Client: One arginine stands out on this target, sitting in a loop crowded with positive charge, and I want to know what a binder should offer it. The target is an acylphosphatase from Parcubacteria group, a small enzyme that cleaves acyl phosphates.
Target sequence: MAQGHLKIARHIILVTGRVKRVGFRHHVLKLARQYRLGGFAANCPEGVHIEIEGSHDTLQMFTNSLRLNPPFFAKIADIKVTDTALLGEKEFIVLPDLVTALK
Starting minibinder: MSKLERDRNEFVRNTREGVEDQREKVRKENPGLSDEEVRKIVREQYKDTRVEHKEELAGDPALEGFGFEEGQSDEELRKKLEKFLKSLE

Predicted complex (target, then binder):
């Protein structure tokens, strides 16, 4: 077994740019389910707030896919990734708009 | 200006910009196409993607009238989007 793949982590991802009302959350939902990640996506004032939970390598593959293959009419200005505490989420869902970005 | 008006204006502006970005891509990949052929291709691409993700936009008050409302058929959405895109050209 590869040693680096045992760790479960949770990332907060803030995506800014032309990313609201362009199908971004739909894209994220499909991608997260493809990788079997837990977490959620929601609009926030700054853009789209994403949390993903799963193996470290899978989280990296998810974020790389966002950078390389964004949704059709999206134009990403920035992607900020931070670590956060596990919540044990096994499913990925889209949530209502956030008033402010969560930490 | 109300939040609703700002959101609607942003949607219109982002559509205009995104459609023009896609036209430029299509022209670059297909240098022999006329302007009208490029516009036609991009209108179809835009309608396809909006139908695909329509549930993300359902119930958004800024988008009232665009066809994303619950109960609107995909055909009705495509018709409304066609008129919208042509109004921007």
């Amino acid at each position: 077994m590869a040693q680096g793949h045992l760790k479960i982590a949770r990332h907060i991802i803030l995506v800014t740019g032309r990313v609201k009302r362009v199908g971004f959350r739909h894209h994220v939902l499909k991608l997260a389910r493809q990788y079997r990640l837990g977490g959620f996506a929601a609009n926030c004032p700054e853009g789209v707030h994403i949390e993903i939970e799963g193996s470290h390598d899978t989280l990296q593959m998810f974020t790389n896919s966002l950078r390389l293959n964004p949704p059709f009419f999206a134009k990403i200005a920035d992607i900020k990734v931070t670590d956060t505490a596990l919540l044990g989420e096994k499913e990925f869902i889209v949530l209502p708009d956030l008033v402010t970005a969560l930490k | 200006m109300s939040k609703l008006e700002r959101d609607r204006n942003e949607f219109v502006r982002n559509t205009r910009e995104g459609v023009e970005d896609q036209r430029e891509k299509v022209r670059k990949e297909n240098p022999g196409l006329s302007d009208e052929e490029v516009r036609k291709i991009v209108r179809e691409q835009y309608k396809d993607t909006r139908v695909e993700h329509k549930e993300e936009l359902a119930g958004d008050p800024a988008l009232e009238g665009f066809g994303f409302e619950e109960g609107q058929s995909d055909e009705e959405l495509r018709k409304k989007l066609e008129k919208f895109l042509k109004s921007l050209e």
The arginine is the target's R21. What surrounds it?

Consultant: R18 and K20 lie beside it in the same loop, then V22 and G23, with R25, H26 and K30 in the helix that follows. A second loop adds F72, F73 and K75. On the binder, D7 and D60 form salt bridges with R21, while F11 packs against it. Structures and binding effects alike are computed by a model, not measured. Mutations are kept only when a design is predicted to beat the running best, which at first is the starting binder.

Client: Take D7Q+N14H, both in helix 1. D7 packs on the target's R21 and bridges it, and N14 packs on R18. How is the thermodynamic favourability of binding affected?

Consultant: It is predicted to go down, so the starting binder stays. Q7 still packs on R21 and H14 on R18, but the salt bridge is gone, since glutamine is uncharged. With two mutations together, neither can be singled out.

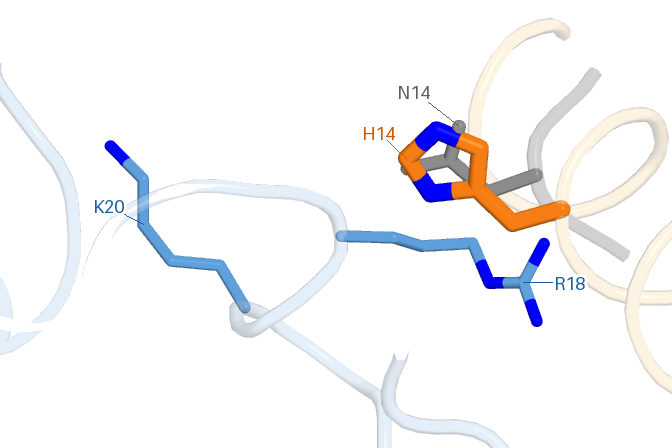
N14H on the binder (old side chain gray, new orange) near target residues R18 and K20 (blue). The close-ups each come from a single predicted structure, whose polar contacts are dashed; the text counts only contacts that most of the models share.

Client: Next is G18D+L57Y. G18, in helix 1, only grazes the target's R18 and F73; L57, in helix 3, packs on R21. Is the effect on affinity positive, negative, or null?

Consultant: Negative, by prediction, and the start is still the running best. Yet D18 gains salt bridges with R18 and K75 and packs on F73, while Y57 packs on R21 and G23 and hydrogen-bonds to G23's backbone. E56 also gains a bond to F24's backbone. These contacts don't explain the loss.

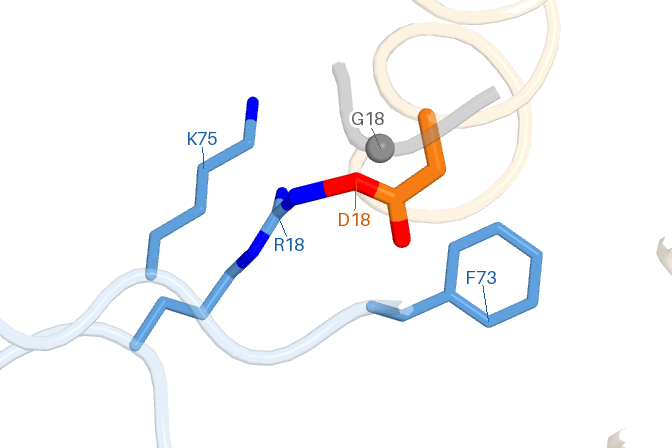
G18D on the binder, with target residues R18, F73 and K75.

Client: What about E17H+A62L+L63I? E17, in helix 1, lightly touches the target's R18. A62 lightly touches R21 from a loop, and its neighbour L63 has no lasting contact. Does this design bind less well than the running best?

Consultant: Yes, much less well, according to the model, so nothing is kept. The binder has no reliable placement, which leaves no new contacts to read. One inference is that losing E17's negative charge beside R18 hurts, but the three mutations can't be separated.

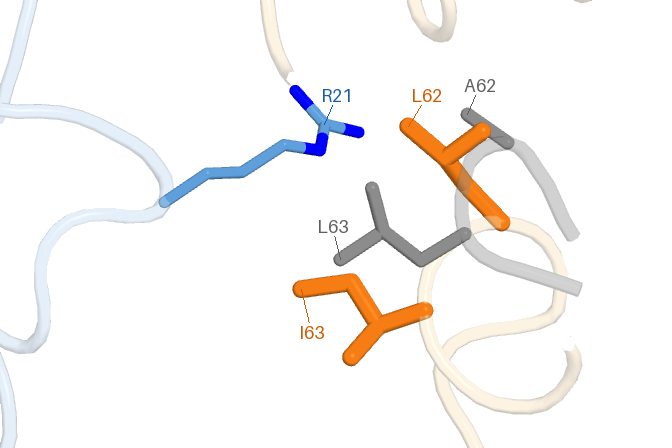
A62L and L63I on the binder, with target residue R21.

Client: Consider D21E+Q45Y+E56D. D21, in helix 1, bridges the target's R18, and Q45, in helix 2, packs on F72. E56, in helix 3, packs on G23 and R25, bridges R25, and hydrogen-bonds to the backbone of G23, R25 and H26. Does this raise, lower, or preserve binding?

Consultant: It is expected to lower it; the start remains. E21 keeps its bridge to R18 and adds K75, and Q22 gains a hydrogen bond to F72's backbone. But Y45 leaves F72 and merely brushes F73, while D56 keeps only packing on H26. T49 loses F72 and H53 loses G23. Aspartate is shorter than glutamate, so D56 may not reach its former partners.

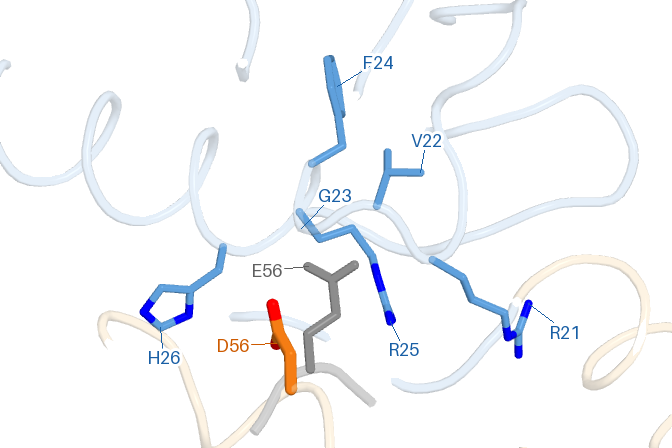
E56D on the binder, with target residues R21, V22, G23, F24, R25 and H26.

Client: Now Y46W+A62M. Y46, in helix 2, packs on the target's F73, and A62 lightly touches R21. True or false: relative to the running best, this design would favor binding?

Consultant: False; it is predicted to disfavor binding, and the start holds. W46 still packs on F73 and M62 now packs on R21. Elsewhere, D7 loses its packing on R21, and T49 loses both F72 and F73. The bulkier tryptophan may disturb its neighbours, though A62M could contribute.

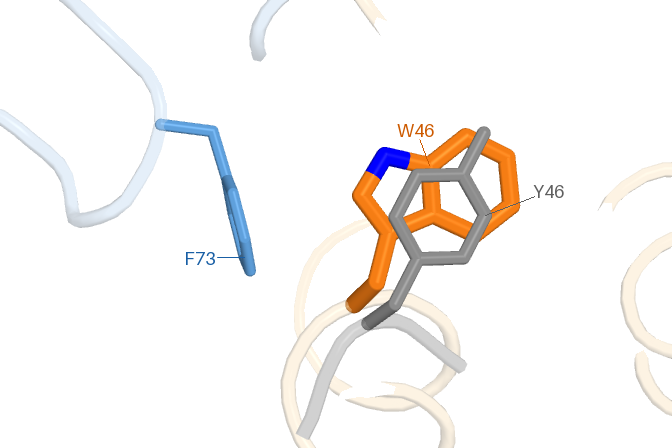
Y46W on the binder, with target residue F73.

Client: Then Q22N+E56D+A62S. Q22, in helix 1, packs on the target's F72 and F73. E56 has the G23, R25 and H26 contacts described earlier, and A62 touches R21 lightly. What happens to the favourability of binding?

Consultant: It goes down sharply in the prediction, so the start stays. The model can't place this binder with confidence, and no new contacts can be trusted. Q22N and E56D both shorten side chains that reach the target, a plausible but unproven cause.

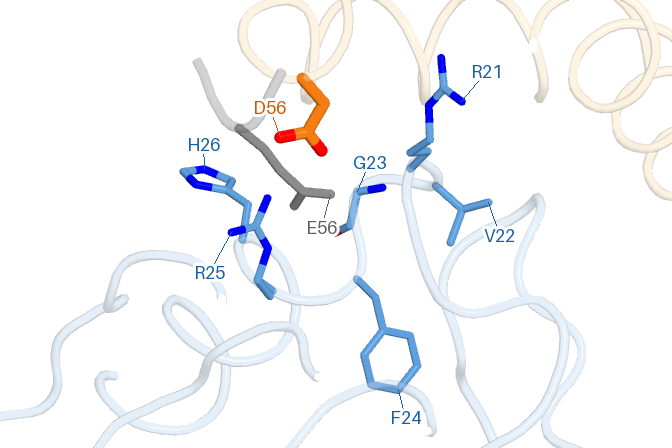
E56D on the binder, with target residues R21, V22, G23, F24, R25 and H26.

Client: Look at D7E+T49A+E52K. D7 bridges and packs on the target's R21. T49, in helix 2, packs on F72 and F73, and E52, in the same helix, packs on H26 and bridges K30. Is the effect on affinity positive, negative, or null?

Consultant: Negative, the model suggests, and the start is unchanged. E7 keeps the bridge but not the packing, A49 still packs on both phenylalanines, and E56 gains a hydrogen bond to F24's backbone. K52 has no steady contact. Its positive charge probably repels K30, although the other mutations may matter too.

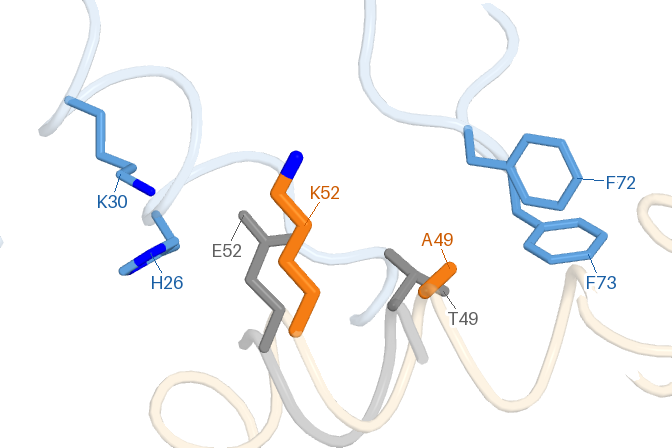
T49A and E52K on the binder, with target residues H26, K30, F72 and F73.

Client: D7V+N14H+L63Q returns to two familiar positions. D7 bridges the target's R21, N14 packs on R18, and L63 touches nothing steadily. Does this design bind less well than the running best?

Consultant: Yes, far less well as modelled, so the start survives. No dependable pose emerges, hence no new contacts. Valine has neither the charge nor the polarity to engage R21 as aspartate does, which may contribute, but the design can't isolate it.

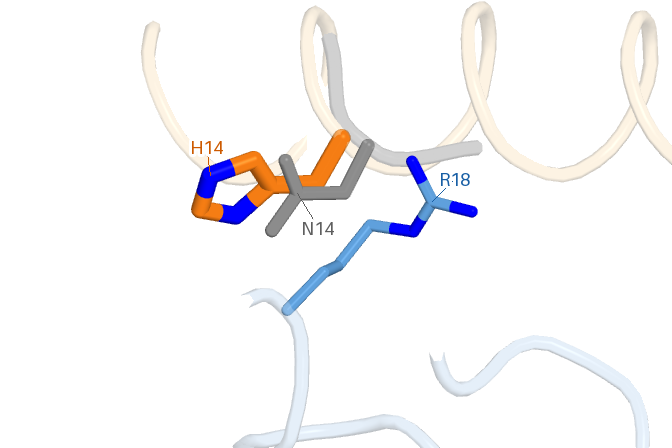
N14H on the binder, with target residue R18.

Client: E17H comes back, this time as E17H+Y46H. E17 sits lightly against the target's R18, and Y46 packs on F73. Does the design raise, lower, or preserve binding?

Consultant: It lowers it greatly, by prediction, and the start stands. Again the placement is too uncertain to give contacts. Histidine lacks glutamate's negative charge at 17 and is smaller than tyrosine at 46; either could hurt.

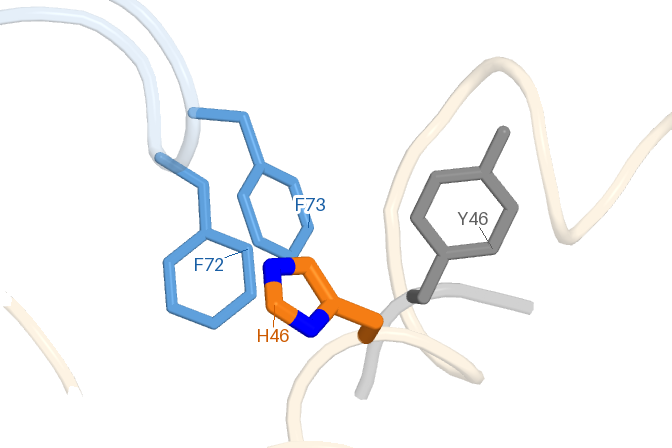
Y46H laid onto the earlier design's pose, with target residues F72 and F73.

Client: Now T49Y+H53N. T49 packs on the target's F72 and F73, while H53, in the loop after helix 2, packs on G23 and H26. True or false: relative to the running best, this design would favor binding?

Consultant: True, by prediction, so Y49 and N53 are carried forward in a new running best. Y49 keeps both phenylalanines and adds a hydrogen bond to V22's backbone. N53 swaps its packing for a hydrogen bond to K30, and E56 loses its bridge to R25. Tyrosine's aromatic ring and hydroxyl suit this mixed surface, but H53N may share the credit.

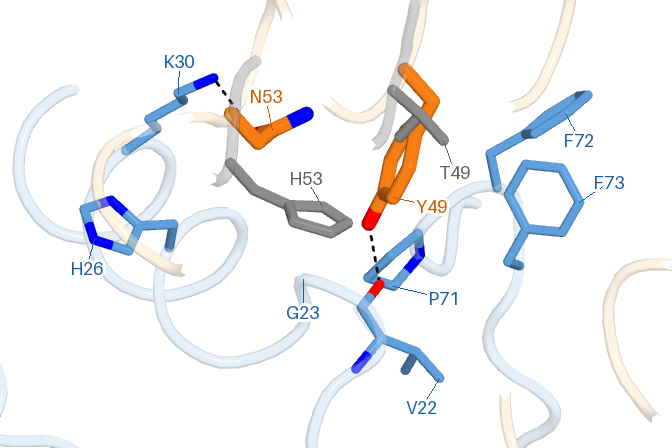
T49Y and H53N on the binder, with target residues V22, G23, H26, K30, P71, F72 and F73.

Client: On that background, K3L+Y46R. K3, in helix 1, bridges the target's D97 and packs on V99, though it lies near the like-charged R21. Y46 packs on F73. How is the favourability of binding affected?

Consultant: It is predicted to fall steeply, so the Y49 and N53 design remains. L3 makes no steady contact. R46 still packs on F73, joined by R50, but Q22 loses F72 and F73, and Q45 loses F72. Adding positive charge at 46 to a basic site is a likely handicap, though K3L is not excluded.

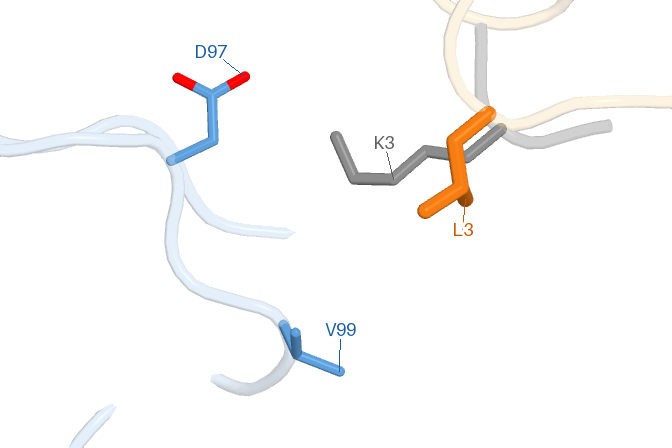
K3L on the binder, with target residues D97 and V99.

Client: Try D7P+N14L+Y46S. D7 bridges the target's R21 but sits near the like-charged D97. N14 packs on R18 and hydrogen-bonds to K20's backbone, and Y46 packs on F73. Is the effect on affinity positive, negative, or null?

Consultant: Strongly negative in the model; the running best is unchanged. P7 has no steady contact. L14 packs on R18, R21 and V22 but loses the hydrogen bond, and S46 shifts to F72. E17, Y49 and R50 gain packing on R18, P71 and F73 respectively, while K3 loses D97 and E10 loses K20. Small serine can't replace tyrosine's aromatic surface, one possible cause among three.

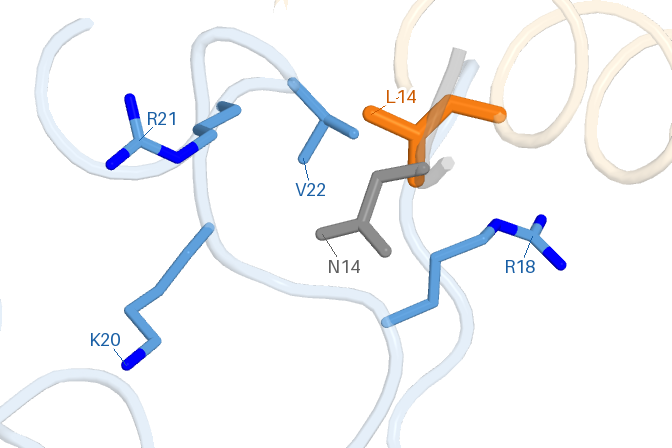
N14L on the binder, with target residues R18, K20, R21 and V22.

Client: What of D7N+R50D? D7 has the same R21 and D97 surroundings. R50, in helix 2, hydrogen-bonds to the backbone of the target's R21 and packs on V22. Does this design bind less well than the running best?

Consultant: Yes, much less well, the prediction says, and neither mutation is kept. N7 only skims D97, and D50 touches nothing steadily. K3's bridge to D97 and N53's hydrogen bond to K30 also vanish. The shorter aspartate probably can't reach where R50 did, but D7N is present too.

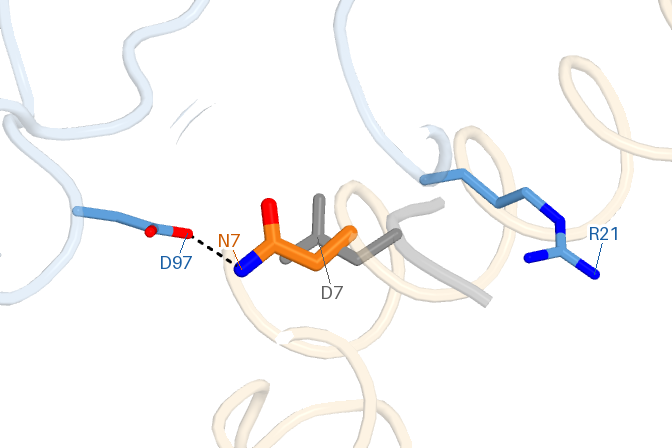
D7N on the binder, with target residues R21 and D97.

Client: Consider V19F+Y46M+R50Y. V19, in helix 1, barely meets the target's F73, Y46 packs on it, and R50 holds R21's backbone and V22. Does this raise, lower, or preserve binding?

Consultant: It is expected to lower it, leaving the running best in place. F19 still barely meets F73, whereas M46 and Y50 pack on it. N14 gains V22, N53 gains G23, and E56 gains a hydrogen bond to H26's backbone. But Q22 loses F73, N53 loses K30, and R50's hydrogen bond is gone. That last loss may outweigh the added packing.

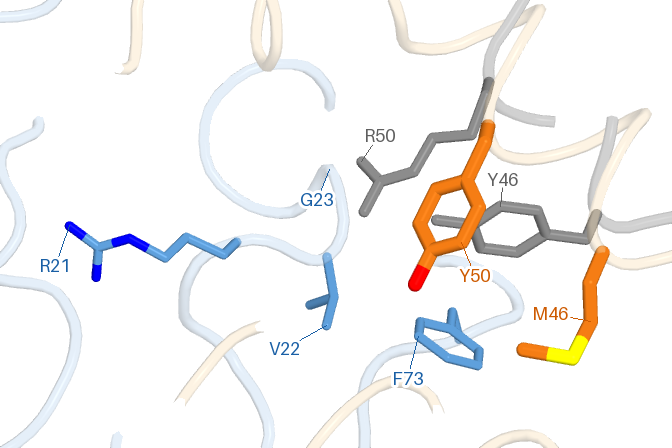
R50Y and Y46M on the binder, with target residues R21, V22, G23 and F73.

Client: D7N returns in D7N+V19A+A58I. D7 bridges the target's R21 near D97, V19 barely meets F73, and A58, in helix 3, has no steady contact. True or false: relative to the running best, this design would favor binding?

Consultant: True, the model predicts, so N7, A19 and I58 join Y49 and N53 in the new running best. N7 packs on R21 without the bridge, A19 packs on F73, and I58 still touches nothing steadily. Y49 moves its hydrogen bond from V22's backbone to G23's, N53 packs on H26, and E56 bonds to R25's backbone. K3 loses its bridge to D97. Small alanine may fit better against F73, but the gain can't be assigned to one mutation.

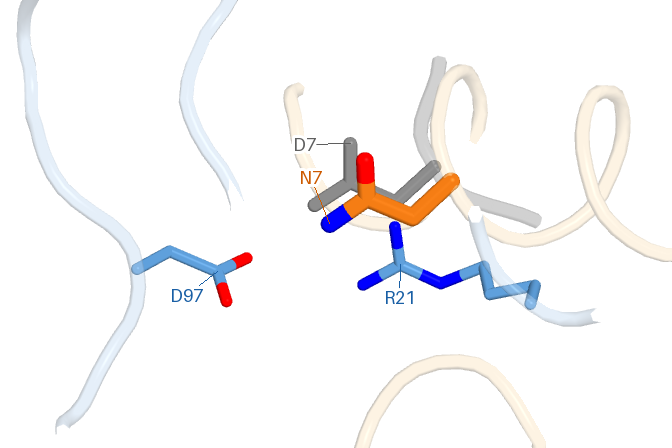
D7N on the binder, with target residues R21 and D97.

Client: From there, A19R+R50T+E56F. A19 packs on the target's F73, and R50 holds R21's backbone and V22. E56 packs on G23 and H26 and hydrogen-bonds to the backbone of G23, R25 and H26. What happens to the favourability of binding?

Consultant: It drops severely in the prediction, so the running best stays. R19 still packs on F73, T50 has no steady contact, and F56 packs on V22 and G23. Y49 gains V22's backbone and F73 but loses packing on G23, and N53 bonds to K30. Phenylalanine's side chain can't form E56's hydrogen bonds, a likely part of the loss.

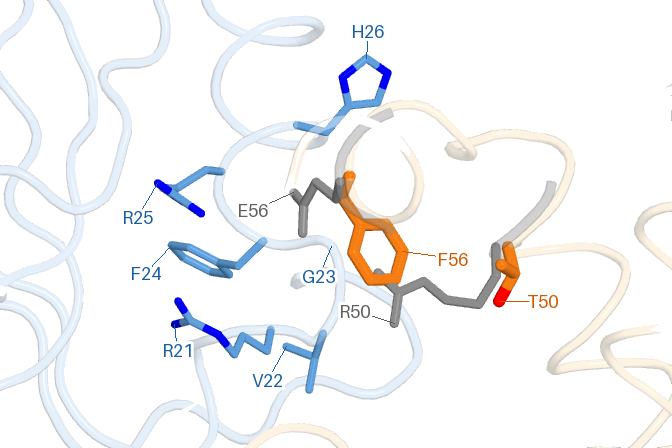
E56F and R50T on the binder, with target residues R21, V22, G23, F24, R25 and H26.

Client: Next, E10M+G18D+R50A. E10, in helix 1, packs on the target's K20 and bridges K20 and R21. G18 grazes R18 and F73, and R50 holds R21's backbone and V22. Is the effect on affinity positive, negative, or null?

Consultant: Negative, and large, as predicted; nothing is carried forward. There is no trustworthy pose to describe. Methionine can't form E10's salt bridges and alanine can't form R50's hydrogen bond, so either loss might contribute.

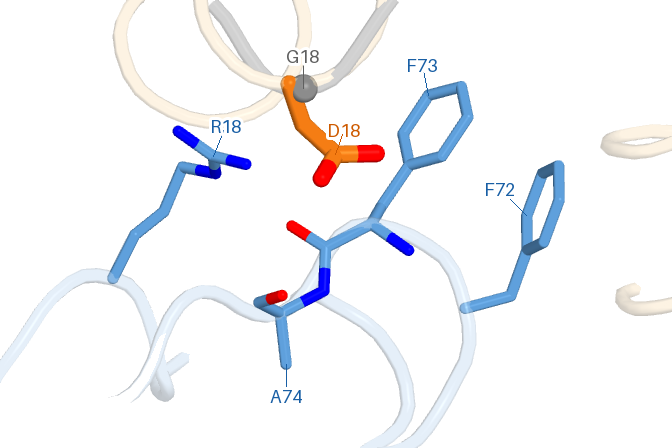
G18D laid onto the earlier design's pose, with target residues R18, F72, F73 and A74.

Client: And E10W+G18S+Q45W? E10 bridges the target's K20 and R21, G18 grazes R18 and F73, and Q45 packs on F72. Does this design bind less well than the running best?

Consultant: Yes, far less well in the model's estimate, and the running best is untouched. The pose is again unreliable. Tryptophan at 10 gives up the negative charge facing two basic residues, a reasonable suspect, though not the only one.

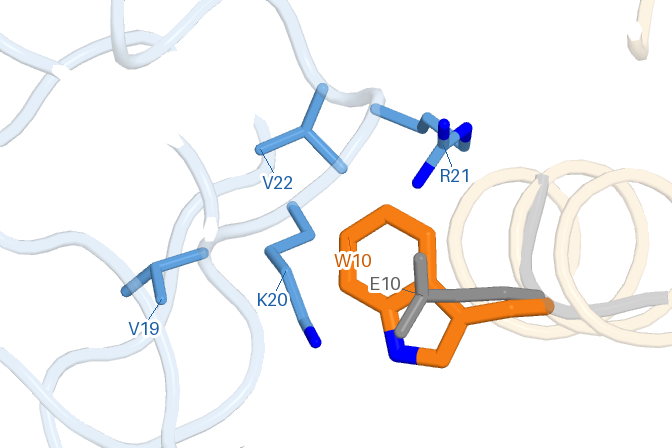
E10W laid onto the earlier design's pose, with target residues V19, K20, R21 and V22.

Client: Take E17D+D60G. E17 now packs on the target's R18, and D60, in a loop, bridges R21. Does this raise, lower, or preserve binding?

Consultant: It is predicted to lower it markedly, so neither is kept. D17 hardly reaches R18, and G60 has no steady contact. E10 gains packing on R21 and N53 bonds to K30, but Y49 loses G23, N53 loses H26, and E56 loses its bond to G23's backbone. Glycine has no charge to bridge R21, a probable factor alongside E17D.

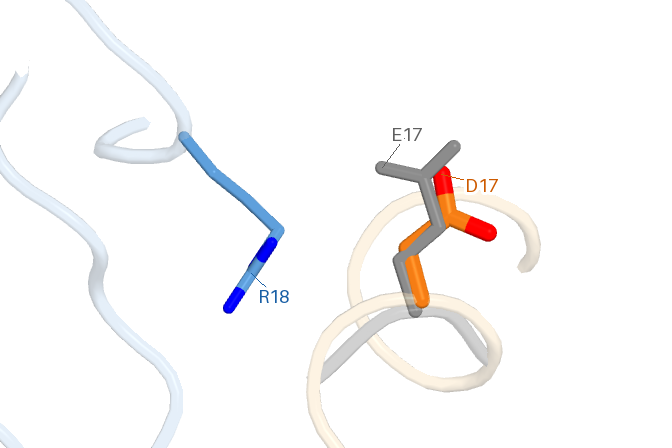
E17D on the binder, with target residue R18.

Client: Which design finishes ahead, then?

Consultant: The one carrying D7N+V19A+T49Y+H53N+A58I, predicted to bind far better than the start.
Final design: MSKLERNRNEFVRNTREGAEDQREKVRKENPGLSDEEVRKIVREQYKDYRVENKEELIGDPALEGFGFEEGQSDEELRKKLEKFLKSLE

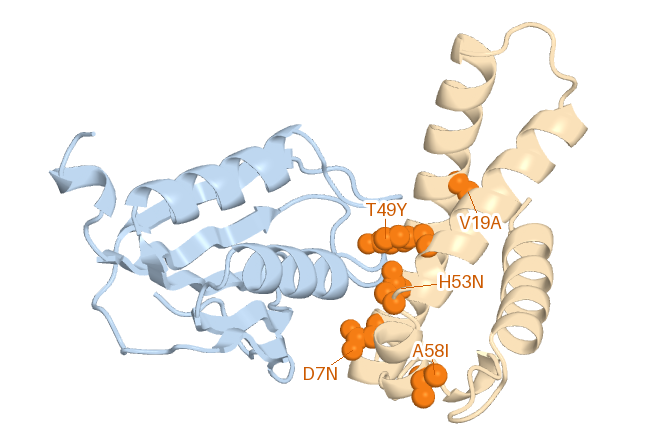
The whole final complex, target pale blue and binder pale orange, with side chains that differ from the start as orange spheres.

Client: So what does this target want from a binder?

Consultant: The predictions favor acids facing its basic loop: E10 for K20 and R21, E17 for R18, D21 for R18 and K75, and D60 for R21. Every replacement of E10 or E17 sits in a much weaker design, always with other mutations. Position 7 is more forgiving: asparagine appears in one improved design and one poor one, so its salt bridge isn't indispensable.

Client: And around the phenylalanines?

Consultant: Keep Y46 on F73, since tryptophan, methionine, histidine, arginine and serine all appear only in weaker designs. Keep Q22 and Q45 nearby, a small alanine at 19, and tyrosine at 49, which packs on F72 and hydrogen-bonds to G23's backbone.

Client: What holds the backbone between R21 and H26?

Consultant: R50 and E56, through long side chains that hydrogen-bond. No substitute for either appears in an improved design, including the shorter aspartate at 56. Avoid lysine at 52 near K30, and leave G18 alone: even an aspartate that gains salt bridges there comes with weaker predicted binding. Most mutations were tried together, so treat these as leanings to test one at a time.